# Editing a minibinder against human barrier-to-autointegration factor-like protein

The target is human barrier-to-autointegration factor-like protein, a small, largely helical relative of BAF.

Target sequence: MDNMSPRLRAFLSEPIGEKDVCWVDGISHELAINLVTKGINKAYILLGQFLLMHKNEAEFQRWLICCFGATECEAQQTSHCLKEWCACFL

Starting minibinder, 66 residues: SKAERDALIEKVVARVKLAYEQGKITKLPLTAVKAINEVAALYSSPDEISDEEIDRIILRKARELQ

In silico complex, binder last:
Amino acid sequence: MDNMSPRLRAFLSEPIGEKDVCWVDGISHELAINLVTKGINKAYILLGQFLLMHKNEAEFQRWLICCFGATECEAQQTSHCLKEWCACFL
Amino acid sequence: SKAERDALIEKVVARVKLAYEQGKITKLPLTAVKAINEVAALYSSPDEISDEEIDRIILRKARELQ
Repeated sequence: MDNMSPRLRAFLSEPIGEKDVCWVDGISHELAINLVTKGINKAYILLGQFLLMHKNEAEFQRWLICCFGATECEAQQTSHCLKEWCACFL
Repeated sequence: SKAERDALIEKVVARVKLAYEQGKITKLPLTAVKAINEVAALYSSPDEISDEEIDRIILRKARELQ
């Protein structure tokens, strides 16, 4: 329980709504800029892409790394955050 | 059940991808999440909703995104 990051806990505490993409755990400032530049400015857009990829963490991580320059750590944190959100709310 | 909800979501994903491939929608991830959220809020299994109703929801959500 206490080893969950505060950022992840906050993200999971309520429905996703219209939260900015930077609210998703794992999205650094630089990664957020890259995402927004390509039109991915809201957390629900990342969620939509994750669902289109059938909640496949490896495929989603490769997409973040290859298309937006995410580090492996950032990609893993982001996919985990979205997977946990799906487990809580879907 | 979890398996039924996963199947429901996959059913919606398949219809969204088809609508995109047919040129009926243009904002793929945005439309997908909006349609999935509505369907998942209303139904619990893929047997409770037809492909045709899913398509109707998808097109409505796509129009709302304009």

The target's site includes helical residues Y44, I45, L47, G48, Q49, L51, L52, W85 and F89, and loop residues P15, E18, H54, K55 and L90. The binder faces it with its first two helices.

Every structure here, and every rise, fall or lack of change in affinity, is computed rather than measured. Each variant is compared with its parent, the best design so far.

## R5L/V33L

Q: What do leucines at binder positions 5 and 33 do?

A: With R5L/V33L, predicted affinity falls. In the parent, R5 on helix 1 touches target L90, and V33 on helix 2 meets target Y44, L47 and G48. The variant cannot be placed reliably, so contacts do not reveal which edit matters.

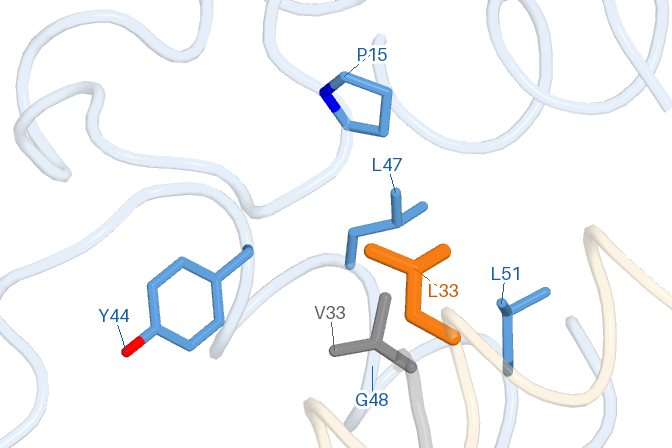
V33L beside target P15, Y44, L47, G48 and L51, with the old side chain gray, the new orange and target residues blue. Only one of the repeated predictions is pictured each time, with dashes for its possible hydrogen bonds; some don't hold up in repeat predictions, and the text doesn't count them.

## D6W/E10Y

Q: How do aromatics compare with acids on helix 1?

A: D6W/E10Y is predicted to be strongly deleterious. Binder D6 had a salt bridge to target K55, and E10 a hydrogen bond to target H54. Disrupting them may be costly, but the new arrangement is uncertain and neither edit is isolated.

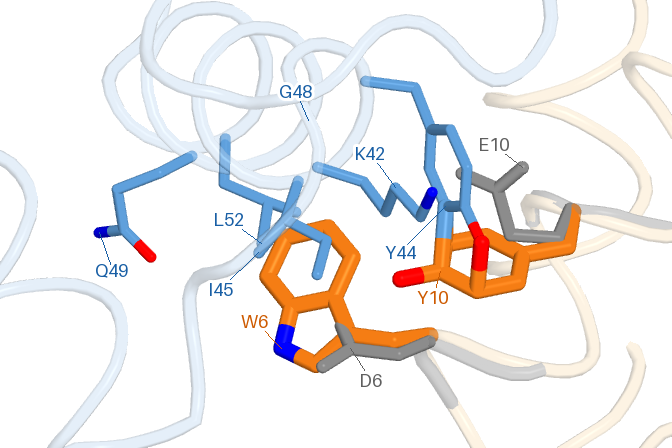
D6W/E10Y, with the old binder overlaid on the new pose, near target Y44, I45 and L52.

## V33A

Q: What if binder V33 shrinks to alanine?

A: Predicted affinity rises sharply with V33A, which becomes the parent. Alanine keeps target Y44 and gives up L47 and G48, while binder P29 gains target Q49. A lone methyl group probably lets helix 2 settle more comfortably against the target helix.

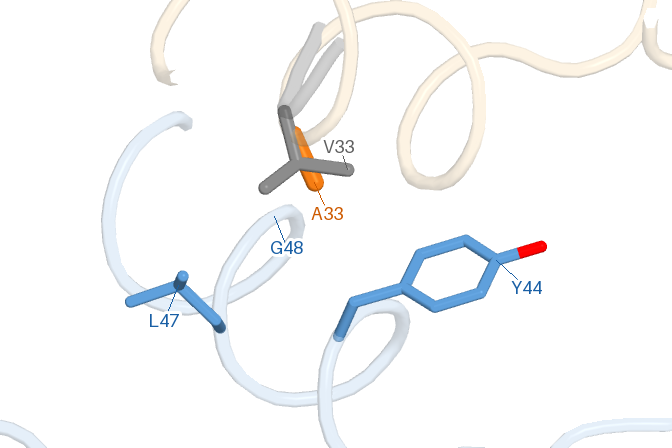
V33A beside target Y44, L47 and G48.

## K34V

Q: How does valine compare with lysine at binder position 34?

A: K34V is predicted to be very damaging. Lysine pairs with target E18 and lies against Y44, whereas valine holds no lasting contact. New contacts with target A87 and L90 elsewhere apparently cannot replace lysine's reach and charge.

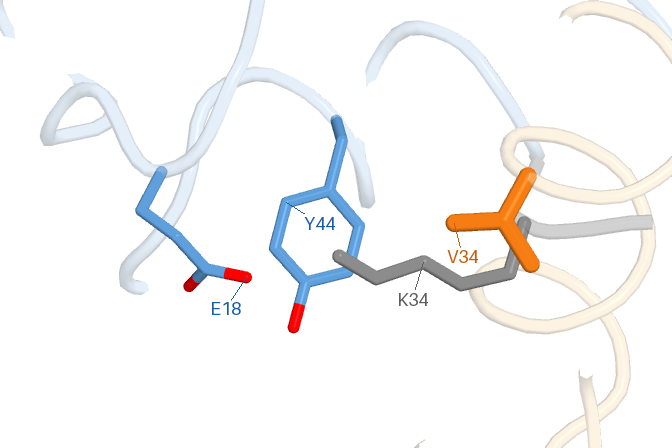
K34V beside target E18 and Y44.

## I36V

Q: What does trimming a carbon from binder I36 do?

A: I36V greatly increases predicted affinity and is carried forward. This helix 2 position keeps target L51 and adds L90, and binder V13 now reaches L51 too. The smaller side chain may allow both helices a snugger fit.

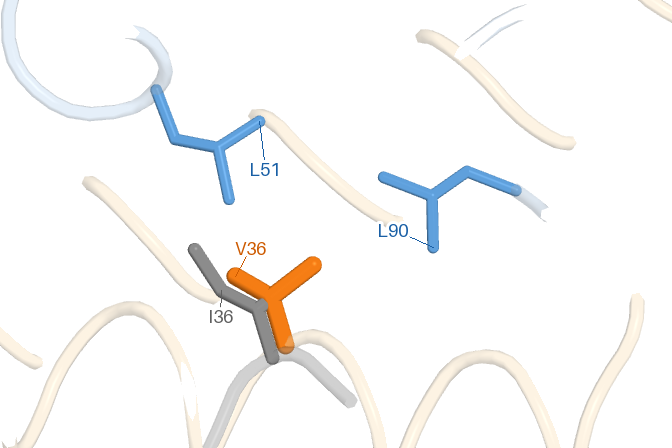
I36V beside target L51 and L90.

## K34Y/V36I

Q: What if binder position 34 takes tyrosine and 36 returns to isoleucine?

A: K34Y/V36I is expected to be a much weaker binder. Tyrosine hydrogen-bonds to target E18 and Y44 but forms no salt bridge, and isoleucine keeps target L51 but loses L90. The earlier single edits suggest that both could contribute.

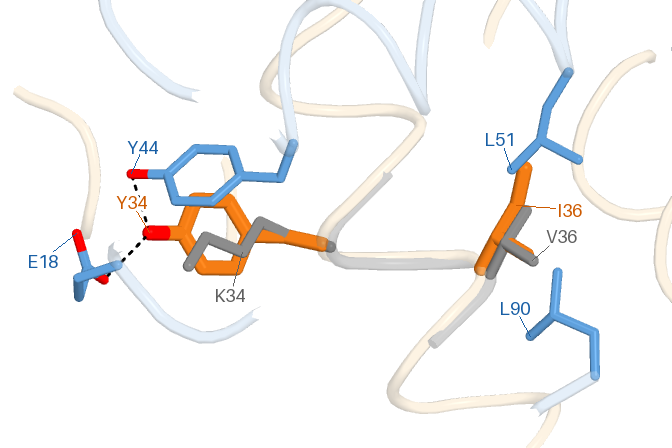
K34Y/V36I beside target E18, Y44, L51 and L90.

## L30I/A33V

Q: How do beta-branched residues fare at binder positions 30 and 33?

A: Predicted affinity falls steeply with L30I/A33V. Position 30 loses target I45, position 33 trades target Y44 for L47, and binder R5 leaves target L90. Undoing V33A is a likely cause, though L30I may share the cost.

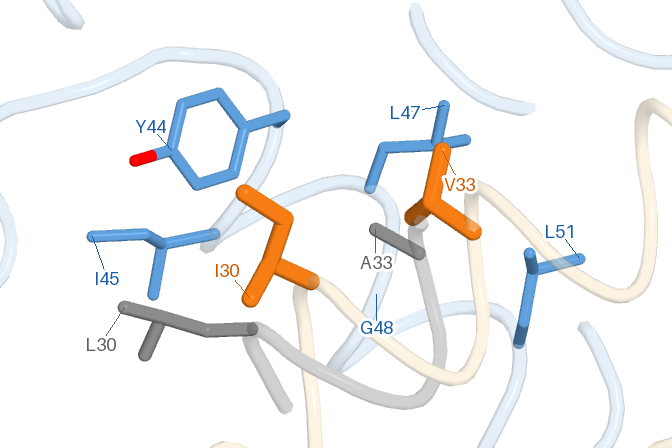
L30I/A33V beside target Y44, I45, L47, G48 and L51.

## E10Y/K17F

Q: What do aromatics do opposite target L52 and H54?

A: E10Y/K17F greatly decreases predicted affinity. On the parent's helix 1, E10 and K17 hydrogen-bond to target H54, and K17 also bonds to the backbone of target L52. Phenylalanine's side chain cannot do this, a possible explanation, although the variant has no dependable modelled position.

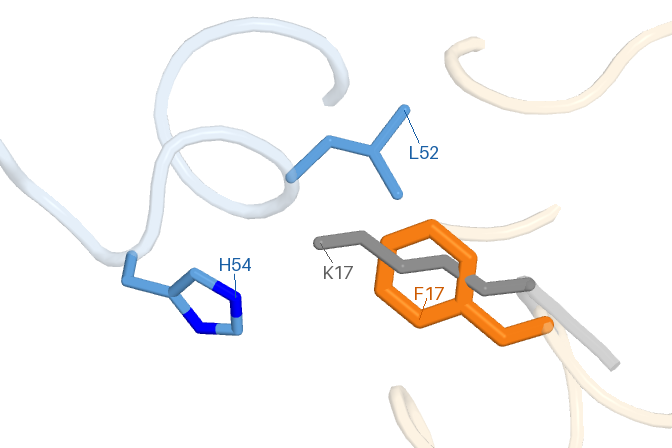
K17F beside target L52 and H54.

## L30T

Q: What happens when binder L30 becomes a small, polar threonine?

A: L30T is predicted to be neutral, and the parent stays. Threonine keeps target Y44 but loses I45, while binder A33 picks up target L47. Leucine's hydrophobic bulk seems dispensable here.

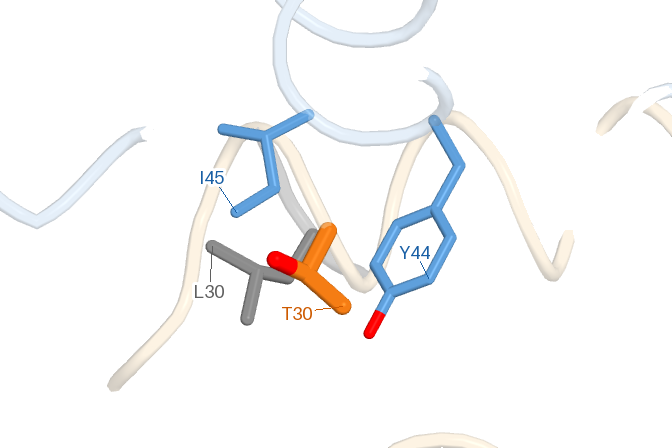
L30T beside target Y44 and I45.

## L28W

Q: How does tryptophan fare at position 28 of helix 2?

A: L28W is predicted to be highly deleterious. Leucine rests against target L52, and the variant finds no convincing placement. The bulky ring may not fit, but there are no reliable contacts to confirm that.

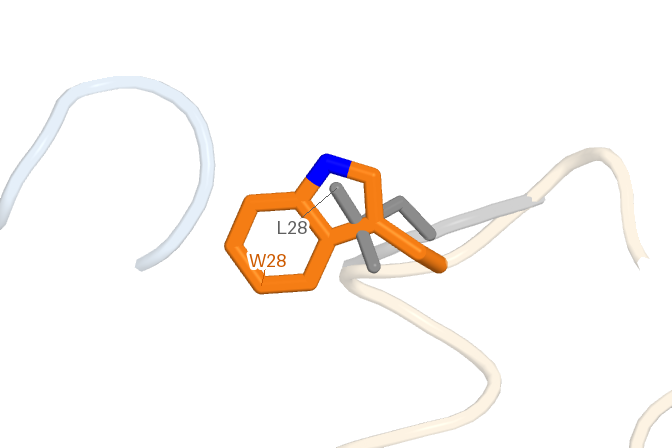
L28W, with the old binder overlaid on the new pose and no target residue near enough to draw.

## P29S

Q: What if binder P29 becomes serine?

A: Predicted affinity decreases sharply with P29S. Proline nestles among target I45, G48, Q49 and L52, while serine reaches only G48. Because glycine has no side chain, it probably leaves a hollow that proline's nonpolar ring fills.

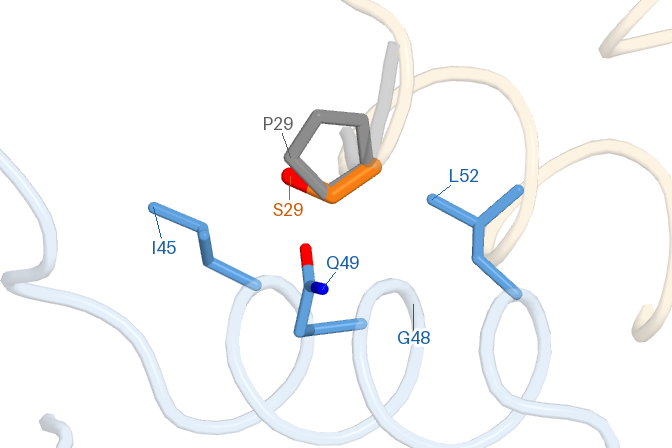
P29S beside target I45, G48, Q49 and L52.

## L30E/N37Y

Q: What do a glutamate and a tyrosine do on helix 2?

A: L30E/N37Y is predicted to be slightly advantageous and becomes the parent. Glutamate retains leucine's contacts with target Y44 and I45. Where N37 only grazed target L47, W85 and L90, Y37 sits against W85. Binder A40 also gains target L90, and binder L65 gains target Y44. Aromatic packing may help, but neither edit is tested alone.

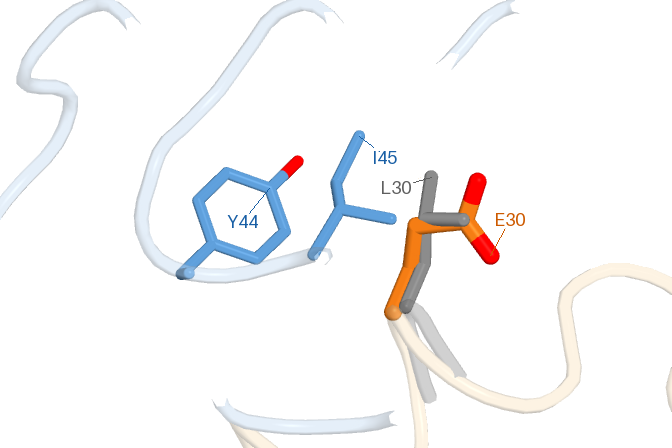
L30E beside target Y44 and I45.

## A33N

Q: How does asparagine compare with alanine at binder position 33?

A: A33N is expected to be a weaker binder. Contact with target Y44 persists, but binder A40 loses target L90. As with valine and perhaps leucine, extra bulk here may disturb the seating of helix 2.

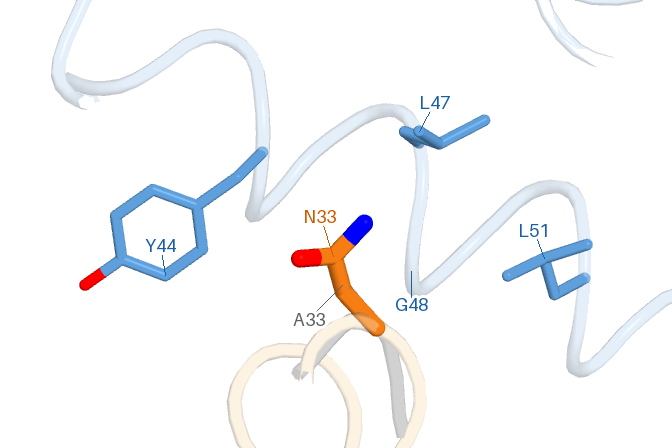
A33N beside target Y44, L47, G48 and L51.

## A40Y

Q: What does tyrosine do farther along helix 2?

A: A40Y lowers predicted affinity. Like alanine, tyrosine touches target L90, and it adds a hydrogen bond to that residue's backbone. However, binder R5 loses its own bond there, V36 loses target L90, and P29 loses target L52. The ring seems to displace more than it supplies.

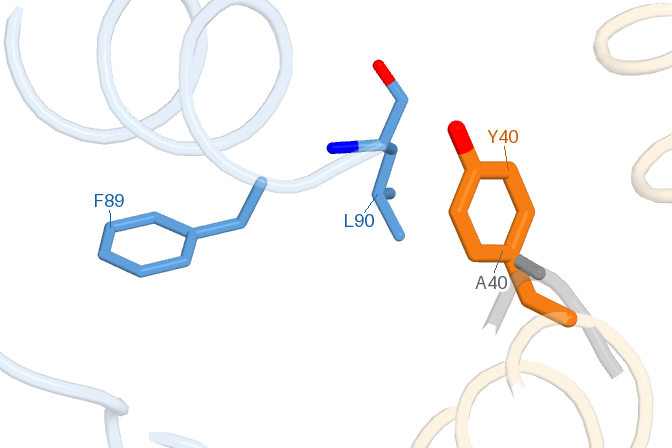
A40Y beside target F89 and L90.

## L65I

Q: What if binder L65, on helix 3, becomes isoleucine?

A: L65I is predicted to be tolerated, with little change, so the parent is retained. Leucine touches target Y44, while isoleucine has no persistent partner on the target. That contact probably contributes little.

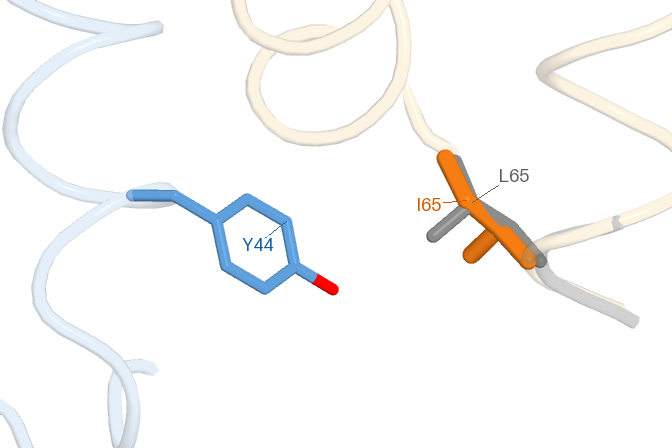
L65I beside target Y44.

## E30F

Q: How does phenylalanine compare with glutamate at binder position 30?

A: Predicted affinity falls with E30F. Both side chains meet target Y44 and I45, but binder A40 loses target L90 and binder L65 loses Y44. A position that accepts leucine, threonine and glutamate may accommodate a rigid ring only by shifting the binder.

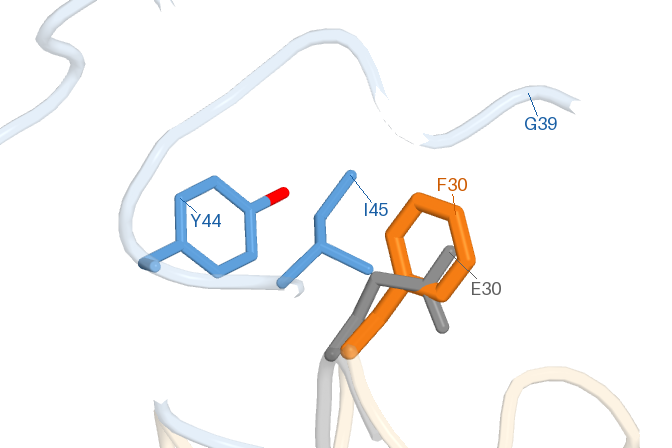
E30F beside target G39, Y44 and I45.

## The resulting design

The best design overall carries L30E/V33A/I36V/N37Y and is expected to be a much stronger binder than the start, with a confidently modelled interface.

Final sequence: SKAERDALIEKVVARVKLAYEQGKITKLPETAAKAVYEVAALYSSPDEISDEEIDRIILRKARELQ

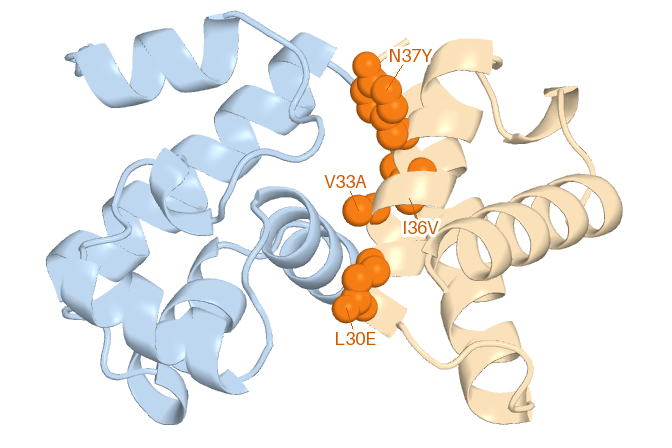
The final complex, with the target pale blue, the binder pale orange and side chains that differ from the start as orange spheres.

## What this target wants

The predictions favor compact, nonpolar side chains on the binder's helix 2: proline at 29 over target G48, alanine at 33 against target Y44, and valine at 36 against target L51 and L90. They also prefer leucine at 28 and alanine at 40 to the aromatics tried there.

Around this core, they favor keeping polar partners, most clearly binder K34 with target E18. Paired edits also point to keeping binder D6 for target K55, and binder E10 and K17 for target H54. Binder positions 30 and 65 are more forgiving, and tyrosine at 37 against target W85 may add a little.

The predictions argue against enlarging binder positions 33 or 36, exchanging P29 for serine, removing the charge at 34, or placing bulky rings at 28, 30 or 40.